Side-chain swaps in a minibinder against Cas2

The target was the bacterial CRISPR-associated endoribonuclease Cas2. The modelled binding site comprised several β-strands and the neighbouring helices and loops, and presented both charged and nonpolar side chains.

Target sequence: MIVLITYDITEPKRLTALHHFLKEFGLNTQKSVFECDIDEAGIRKIRTYCRDHLDIATDSVRIYKICSRCINKVILSGLGLKVTQLEYRII

Starting minibinder, 86 residues: SRVMKINFSRAQLDRILDRMLELNPGIRISPAQRQEILDFAERVVAAARRHPPEVDFIGDDGSGTSDSERFMADLMVLYARRRFGQ

Structure prediction before any mutation:
Amino acid sequence: MIVLITYDITEPKRLTALHHFLKEFGLNTQKSVFECDIDEAGIRKIRTYCRDHLDIATDSVRIYKICSRCINKVILSGLGLKVTQLEYRII
Amino acid sequence: SRVMKINFSRAQLDRILDRMLELNPGIRISPAQRQEILDFAERVVAAARRHPPEVDFIGDDGSGTSDSERFMADLMVLYARRRFGQ
Repeated sequence: MIVLITYDITEPKRLTALHHFLKEFGLNTQKSVFECDIDEAGIRKIRTYCRDHLDIATDSVRIYKICSRCINKVILSGLGLKVTQLEYRII
Repeated sequence: SRVMKINFSRAQLDRILDRMLELNPGIRISPAQRQEILDFAERVVAAARRHPPEVDFIGDDGSGTSDSERFMADLMVLYARRRFGQ
């Protein structure tokens, strides 16, 4: 399923560590945004990492589960992305 | 995780876009680009009614902004950055 991850991490060391972790799951297409095609097991790993390594008093993470082919097409078409390009990184 | 109710009129989407622009002063859009973002947002709303997205939130919700409004604002930022080179 397509997952969008947006985050606001206040400490640079925690931000760098989160980026490194998330690179295993998807593309960092913009600052503070990851786009992933993962399953529920992948989502659980990300959730567990965030609870274990982030400061929940100052950091925030949103994991949007976008499960339908219909809404995926609208979002990917609107953003100018294709499924095969989700792993392509743009700096 | 929570199912987000995505049910916004164009007028509500327009107010969400205004707030997004206030929070992102580096993003500048023309009136035509504004309408393009609102057209995209309406297509997302229509699709999300049929297939509502879900969110997991980890953190402190100090903003008071609803999950659904934040979802739309995040997509609007992504759209502006991807389509307009913002």

All structures and binding changes described here were predicted by computation, not observed experimentally. In the starting design, binder residues 54 to 58 formed a strand that made backbone hydrogen bonds with target Val61, Ile63 and Lys65, while the binder's second and third helices lay against the adjoining surface. Each candidate was made from, and compared with, the incumbent, meaning the best design up to that point.

The first candidate combined V55M and F57D in the binder strand, where Val55 had rested on target Arg62 and Tyr64, and Phe57 on target Ser60 and Arg62. Computed binding went down, and neither swap was kept. Met55 retained the valine's partners, whereas Asp57 hardly reached the target. Lost packing at position 57 was a plausible cause, although the swaps were not tested separately.

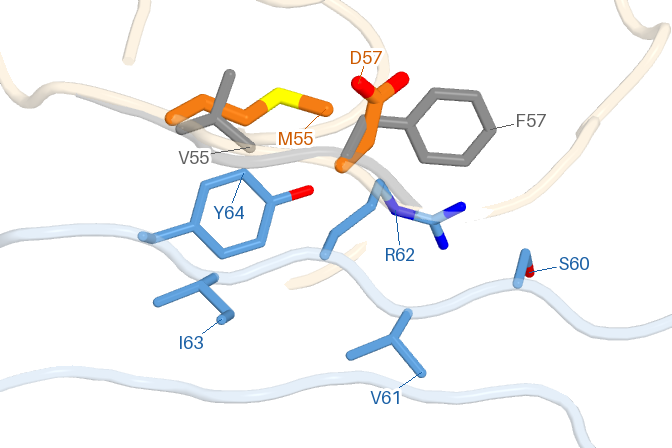
V55M and F57D near target Ser60, Arg62 and Tyr64, with old side chains in gray, new ones in orange and target residues in blue. The close-ups each come from a single predicted structure, whose polar contacts are dashed; the text goes by what most predictions agree on, which may be fewer bonds.

The swap D56Q replaced a strand aspartate that formed a salt bridge with target Arg47 and a backbone hydrogen bond with target Ile63. Predicted affinity was essentially unchanged, and the incumbent stayed. Gln56 preserved the backbone pairing and both hydrogen-bonded to and lay against Arg47, so a neutral side chain appeared acceptable here.

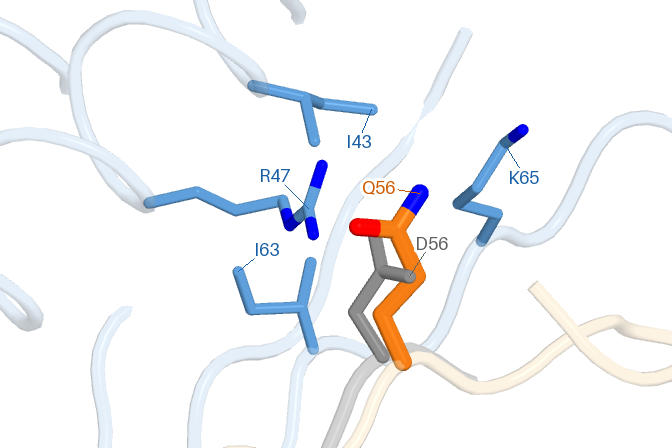
D56Q with target Arg47 and Ile63.

In the third helix, D74S removed a carboxylate that hydrogen-bonded to target Thr6 and Tyr64. This candidate was inferior by the score and was set aside. Ser74 only grazed Thr6, and binder Leu78 lost contact with target Val33. Serine was probably too short to maintain the aspartate's polar contacts.

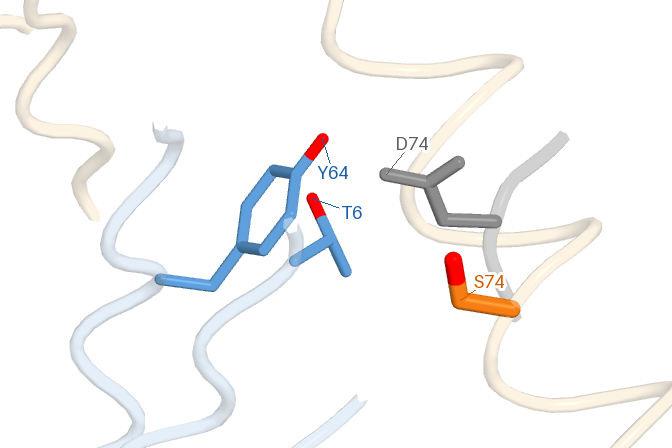
D74S with target Thr6 and Tyr64.

The swap A48M lengthened a second-helix residue that had made only marginal contact with target Ile71. Predicted affinity rose, and the candidate became the incumbent. Met48 lay against target Ile66, Cys70 and Ile75, although binder Ala47 lost its contact with Ile71. The flexible, nonpolar methionine seemed to cover a hydrophobic patch beyond alanine's reach.

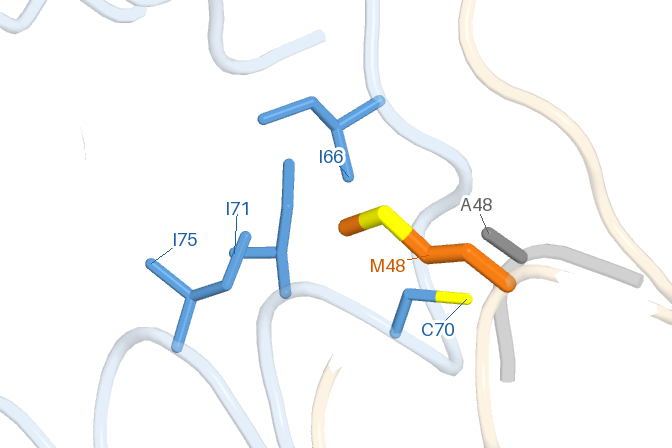
A48M with target Ile66, Cys70, Ile71 and Ile75.

In the same helix, F40D put a charge in place of a ring that rested on target Val74 and Gly78. Computed binding held about level, and the swap was not adopted. Asp40 hydrogen-bonded to the backbone of target Ser77, and binder Arg82 gained a salt bridge with target Glu35. These polar gains may have offset packing lost around target Val74 and Ile75.

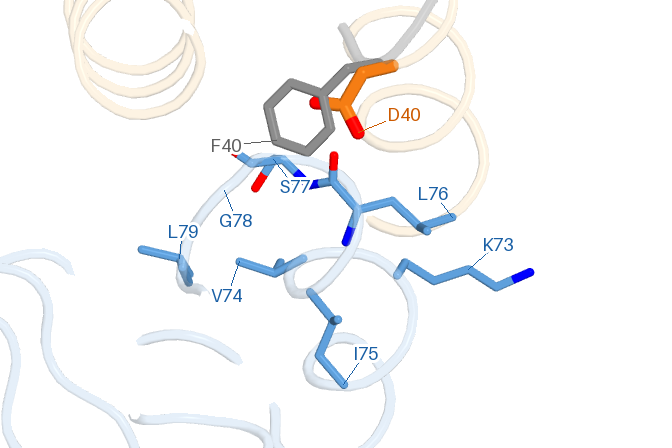
F40D with target Val74, Ser77 and Gly78.

The next candidate carried L75E, at a third-helix leucine in contact with target Ile75. The swap was computed to be unfavorable, so the leucine remained. Glu75 formed a hydrogen bond with target Ser77, but the Ile75 contact disappeared, as did those of binder Phe40 with target Gly78 and binder Val44 with target Val74. A charge at this position probably disturbed the surrounding nonpolar packing.

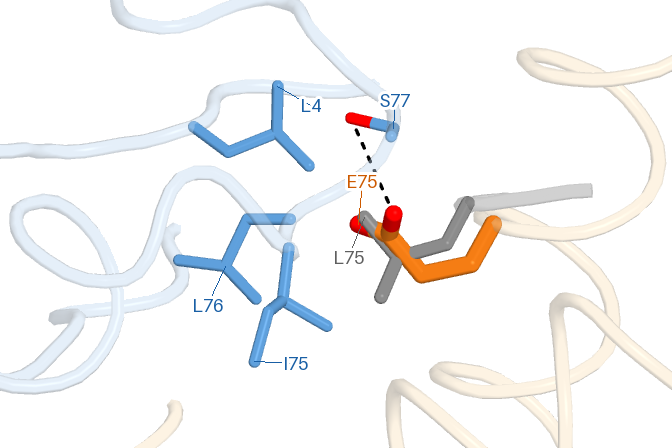
L75E with target Ile75 and Ser77.

With D56N, an amide of similar size replaced the strand carboxylate paired with target Arg47. There was no appreciable change in predicted affinity, and Asp56 was retained. Asn56 lost the salt bridge but kept the backbone hydrogen bond to target Ile63. Together with D56Q, this suggested that the charge added little to the strand pairing.

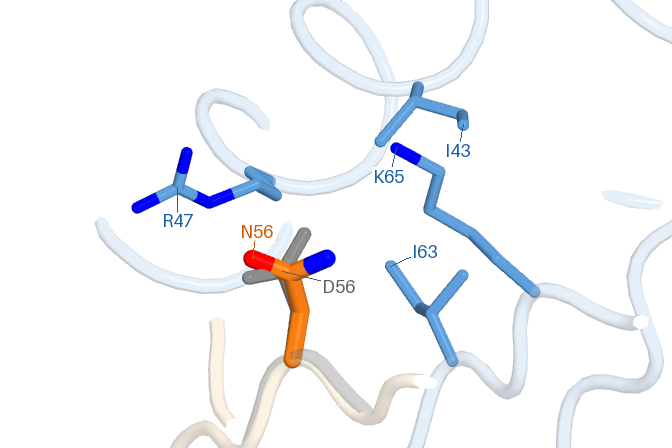
D56N with target Arg47 and Ile63.

The swaps Y79V and R83Y were made together near the end of the third helix, where Tyr79 touched target Gly78 and Leu79, and Arg83 also touched Leu79. The candidate was comparable by the score and did not displace the incumbent. Val79 kept the Leu79 contact, while Tyr83 lay along target Ile75, Leu81, Lys82 and Val83 and hydrogen-bonded to the backbone of the last two. Binder Phe40, Ala47 and Leu75 each lost packing, which may have cancelled any benefit.

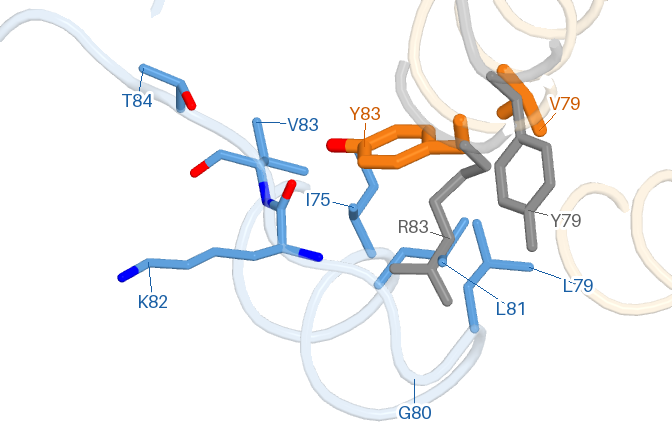
Y79V and R83Y with target Ile75 and Leu79 through Thr84.

The swap V55W introduced a bulky ring at the strand position touching target Arg62 and Tyr64. Predicted affinity fell, and valine stayed. Trp55 contacted Tyr64 but no longer Arg62. A compact, β-branched residue may suit this strand better, a reading also compatible with the earlier candidate containing Met55.

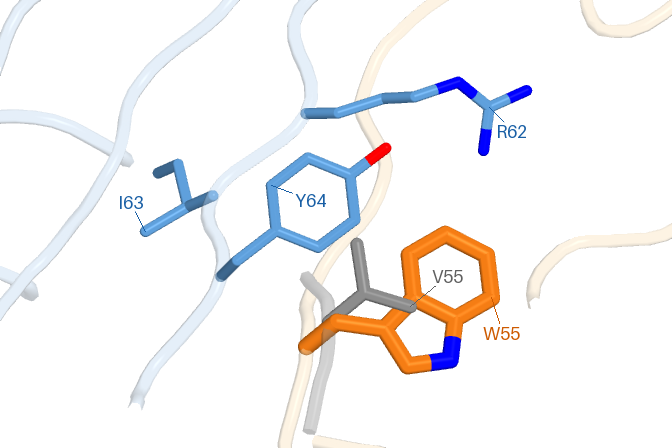
V55W with target Arg62, Ile63 and Tyr64.

Near the binder's amino terminus, M4V shortened a loop residue that leaned on target Tyr64. The swap was computed to be roughly neutral and was not carried forward. Val4 had no persistent target contact, and binder Met48 lost touch with target Ile66, implying that neither interaction was essential.

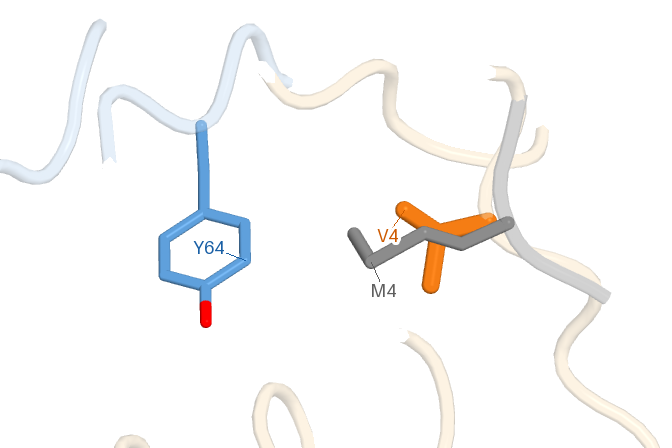
M4V with target Tyr64.

The swap F40V placed a smaller nonpolar residue where phenylalanine met target Val74 and Gly78. Computed binding stayed much the same, leaving the incumbent in place. Val40 kept only the Gly78 contact, and binder Met48 shifted from target Cys70 to Ile71. The interface apparently accommodated the loss of the ring.

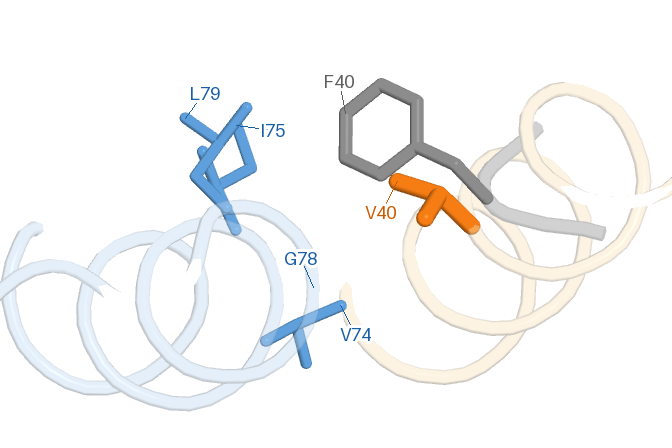
F40V with target Val74 and Gly78.

Another candidate, F40H, set a polar ring in place of the same phenylalanine beside target Val74 and Gly78. It was about equal by the score and was not retained. His40 touched Gly78 and hydrogen-bonded to the backbone of Val74. The similar results for aspartate, valine and histidine pointed to a permissive position.

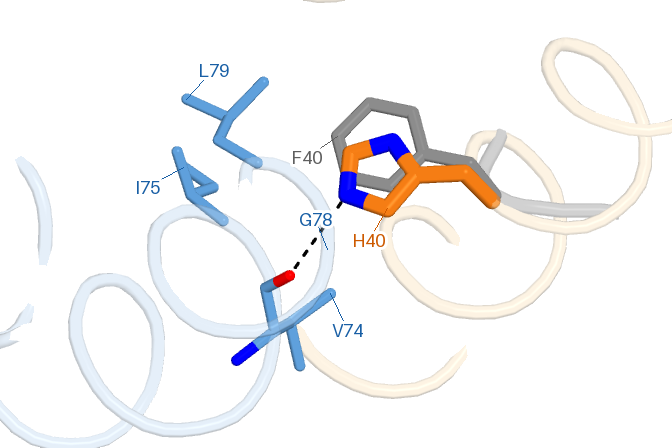
F40H with target Val74 and Gly78.

The swaps F57Q and L78M altered the strand and third helix together. Phe57 had lain against target Ser60 and Arg62, and Leu78 against target Val33 and Leu79. Computed binding went up, and both swaps joined A48M in the incumbent. Gln57 stayed against Arg62 and hydrogen-bonded to it. Met78 kept the leucine's partners, reached target Leu4 and Gln30, and made a backbone hydrogen bond to the latter. Binder Asp67 also gained a salt bridge with target Arg62. Broader packing at position 78 or a polar partner for the arginine could have helped, but their contributions were not separated.

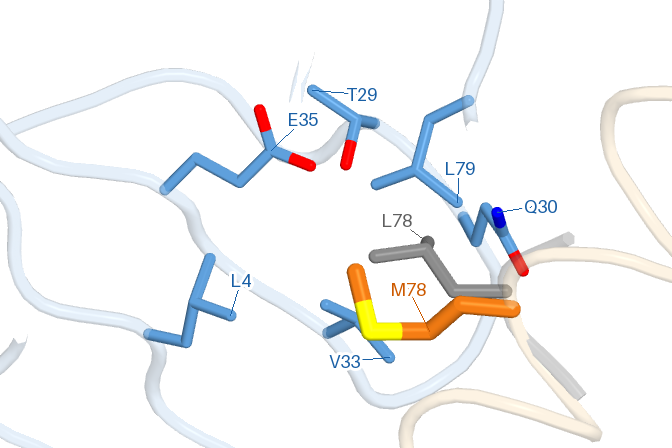
L78M with target Leu4, Gln30, Val33 and Leu79.

The swap T65L changed a binder loop residue that had no stable contact with the target. Predicted affinity rose sharply, making this candidate the incumbent. Leu65 had no stable target contact either. Elsewhere, binder Arg70 gained a salt bridge with target Asp8, binder Phe40 and Asp56 gained packing with target Leu79 and Ile63 respectively, and binder Arg2 no longer sat near the like charge of target Arg62. Binder Gln57 lost its hydrogen bond to Arg62, and binder Ile58 its contact with target Arg47. Direct contacts did not explain the result; the leucine may have altered the loop and thereby the seating of the binder.

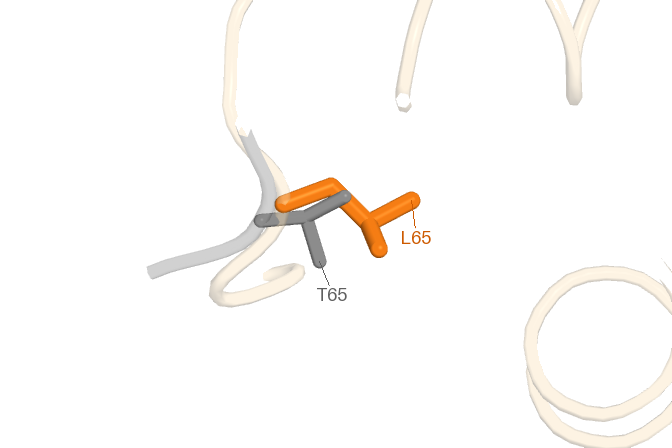
T65L, with no target residue near enough to be drawn.

With D74I, a nonpolar side chain replaced the aspartate that hydrogen-bonded to target Thr6 and Tyr64 and by now also formed a salt bridge with target Arg62. The swap was computed to be strongly unfavorable and was rejected. Ile74 touched target Val33 and made a backbone hydrogen bond to target Gln30, but the aspartate's interactions were gone, as was the bridge from binder Arg70 to target Asp8. Taken with D74S, this suggested that the site favored a carboxylate able to link these polar groups.

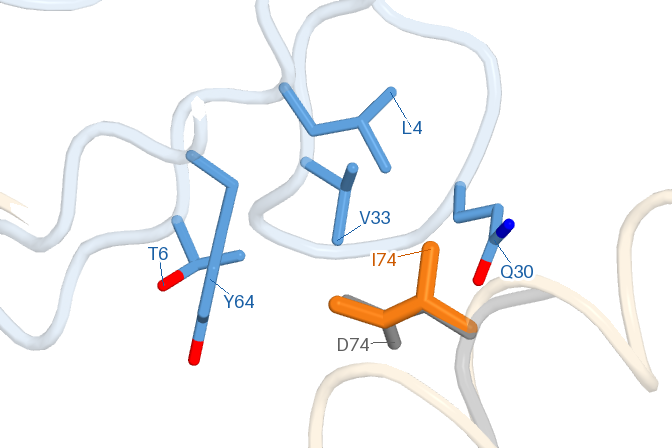
D74I with target Thr6, Gln30, Val33 and Tyr64, the old binder superimposed on the new pose.

The swaps M78L and R83V were combined in the third helix. Met78 had contacted target Leu4, Gln30, Val33 and Leu79, and Arg83 had hydrogen-bonded to the backbone of target Gly78. The candidate was inferior by the score, and the incumbent stood. Leu78 retained only Leu79, Val83 scarcely met Gly78, and binder Arg81 and Arg82 also lost interactions. The result was consistent with a benefit from methionine's reach, though the loss at position 83 could also have been responsible.

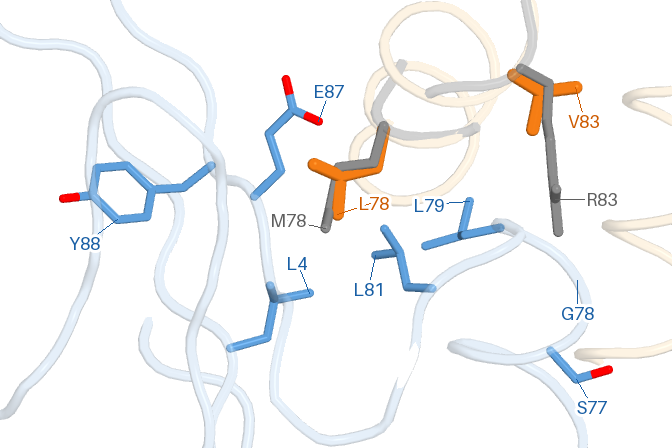
M78L and R83V with target Leu4, Gly78 and Leu79.

The best design overall carried A48M, F57Q, T65L and L78M. Its predicted affinity was far above that of the starting design, and its interface was modelled with confidence.

Final sequence: SRVMKINFSRAQLDRILDRMLELNPGIRISPAQRQEILDFAERVVAAMRRHPPEVDQIGDDGSGLSDSERFMADLMVMYARRRFGQ

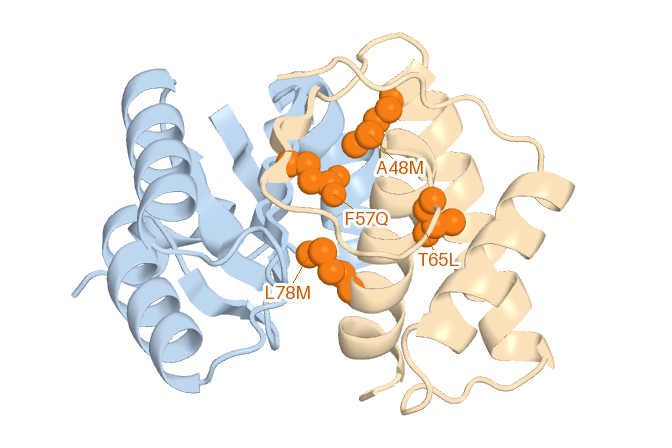
The final complex, with the target in pale blue, the binder in pale orange and side chains differing from the start as orange spheres.

For this target, the predictions favored a binder strand paired with target Val61, Ile63 and Lys65, supported by helices bearing both polar and nonpolar contacts. The clearest side-chain preference was for aspartate at binder position 74, facing target Thr6, Arg62 and Tyr64. Methionine was favored at binder position 48, near target Cys70, as were compact valine at 55 and leucine at 75. Leucine at loop position 65 gave the largest predicted gain, apparently indirectly, while binder Gln57 and Met78 were favored as a pair. Binder positions 4, 40 and 56 tolerated the swaps tried. The predictions argued against serine or isoleucine at 74, tryptophan at 55 and glutamate at 75, and against combining V55M with F57D or M78L with R83V.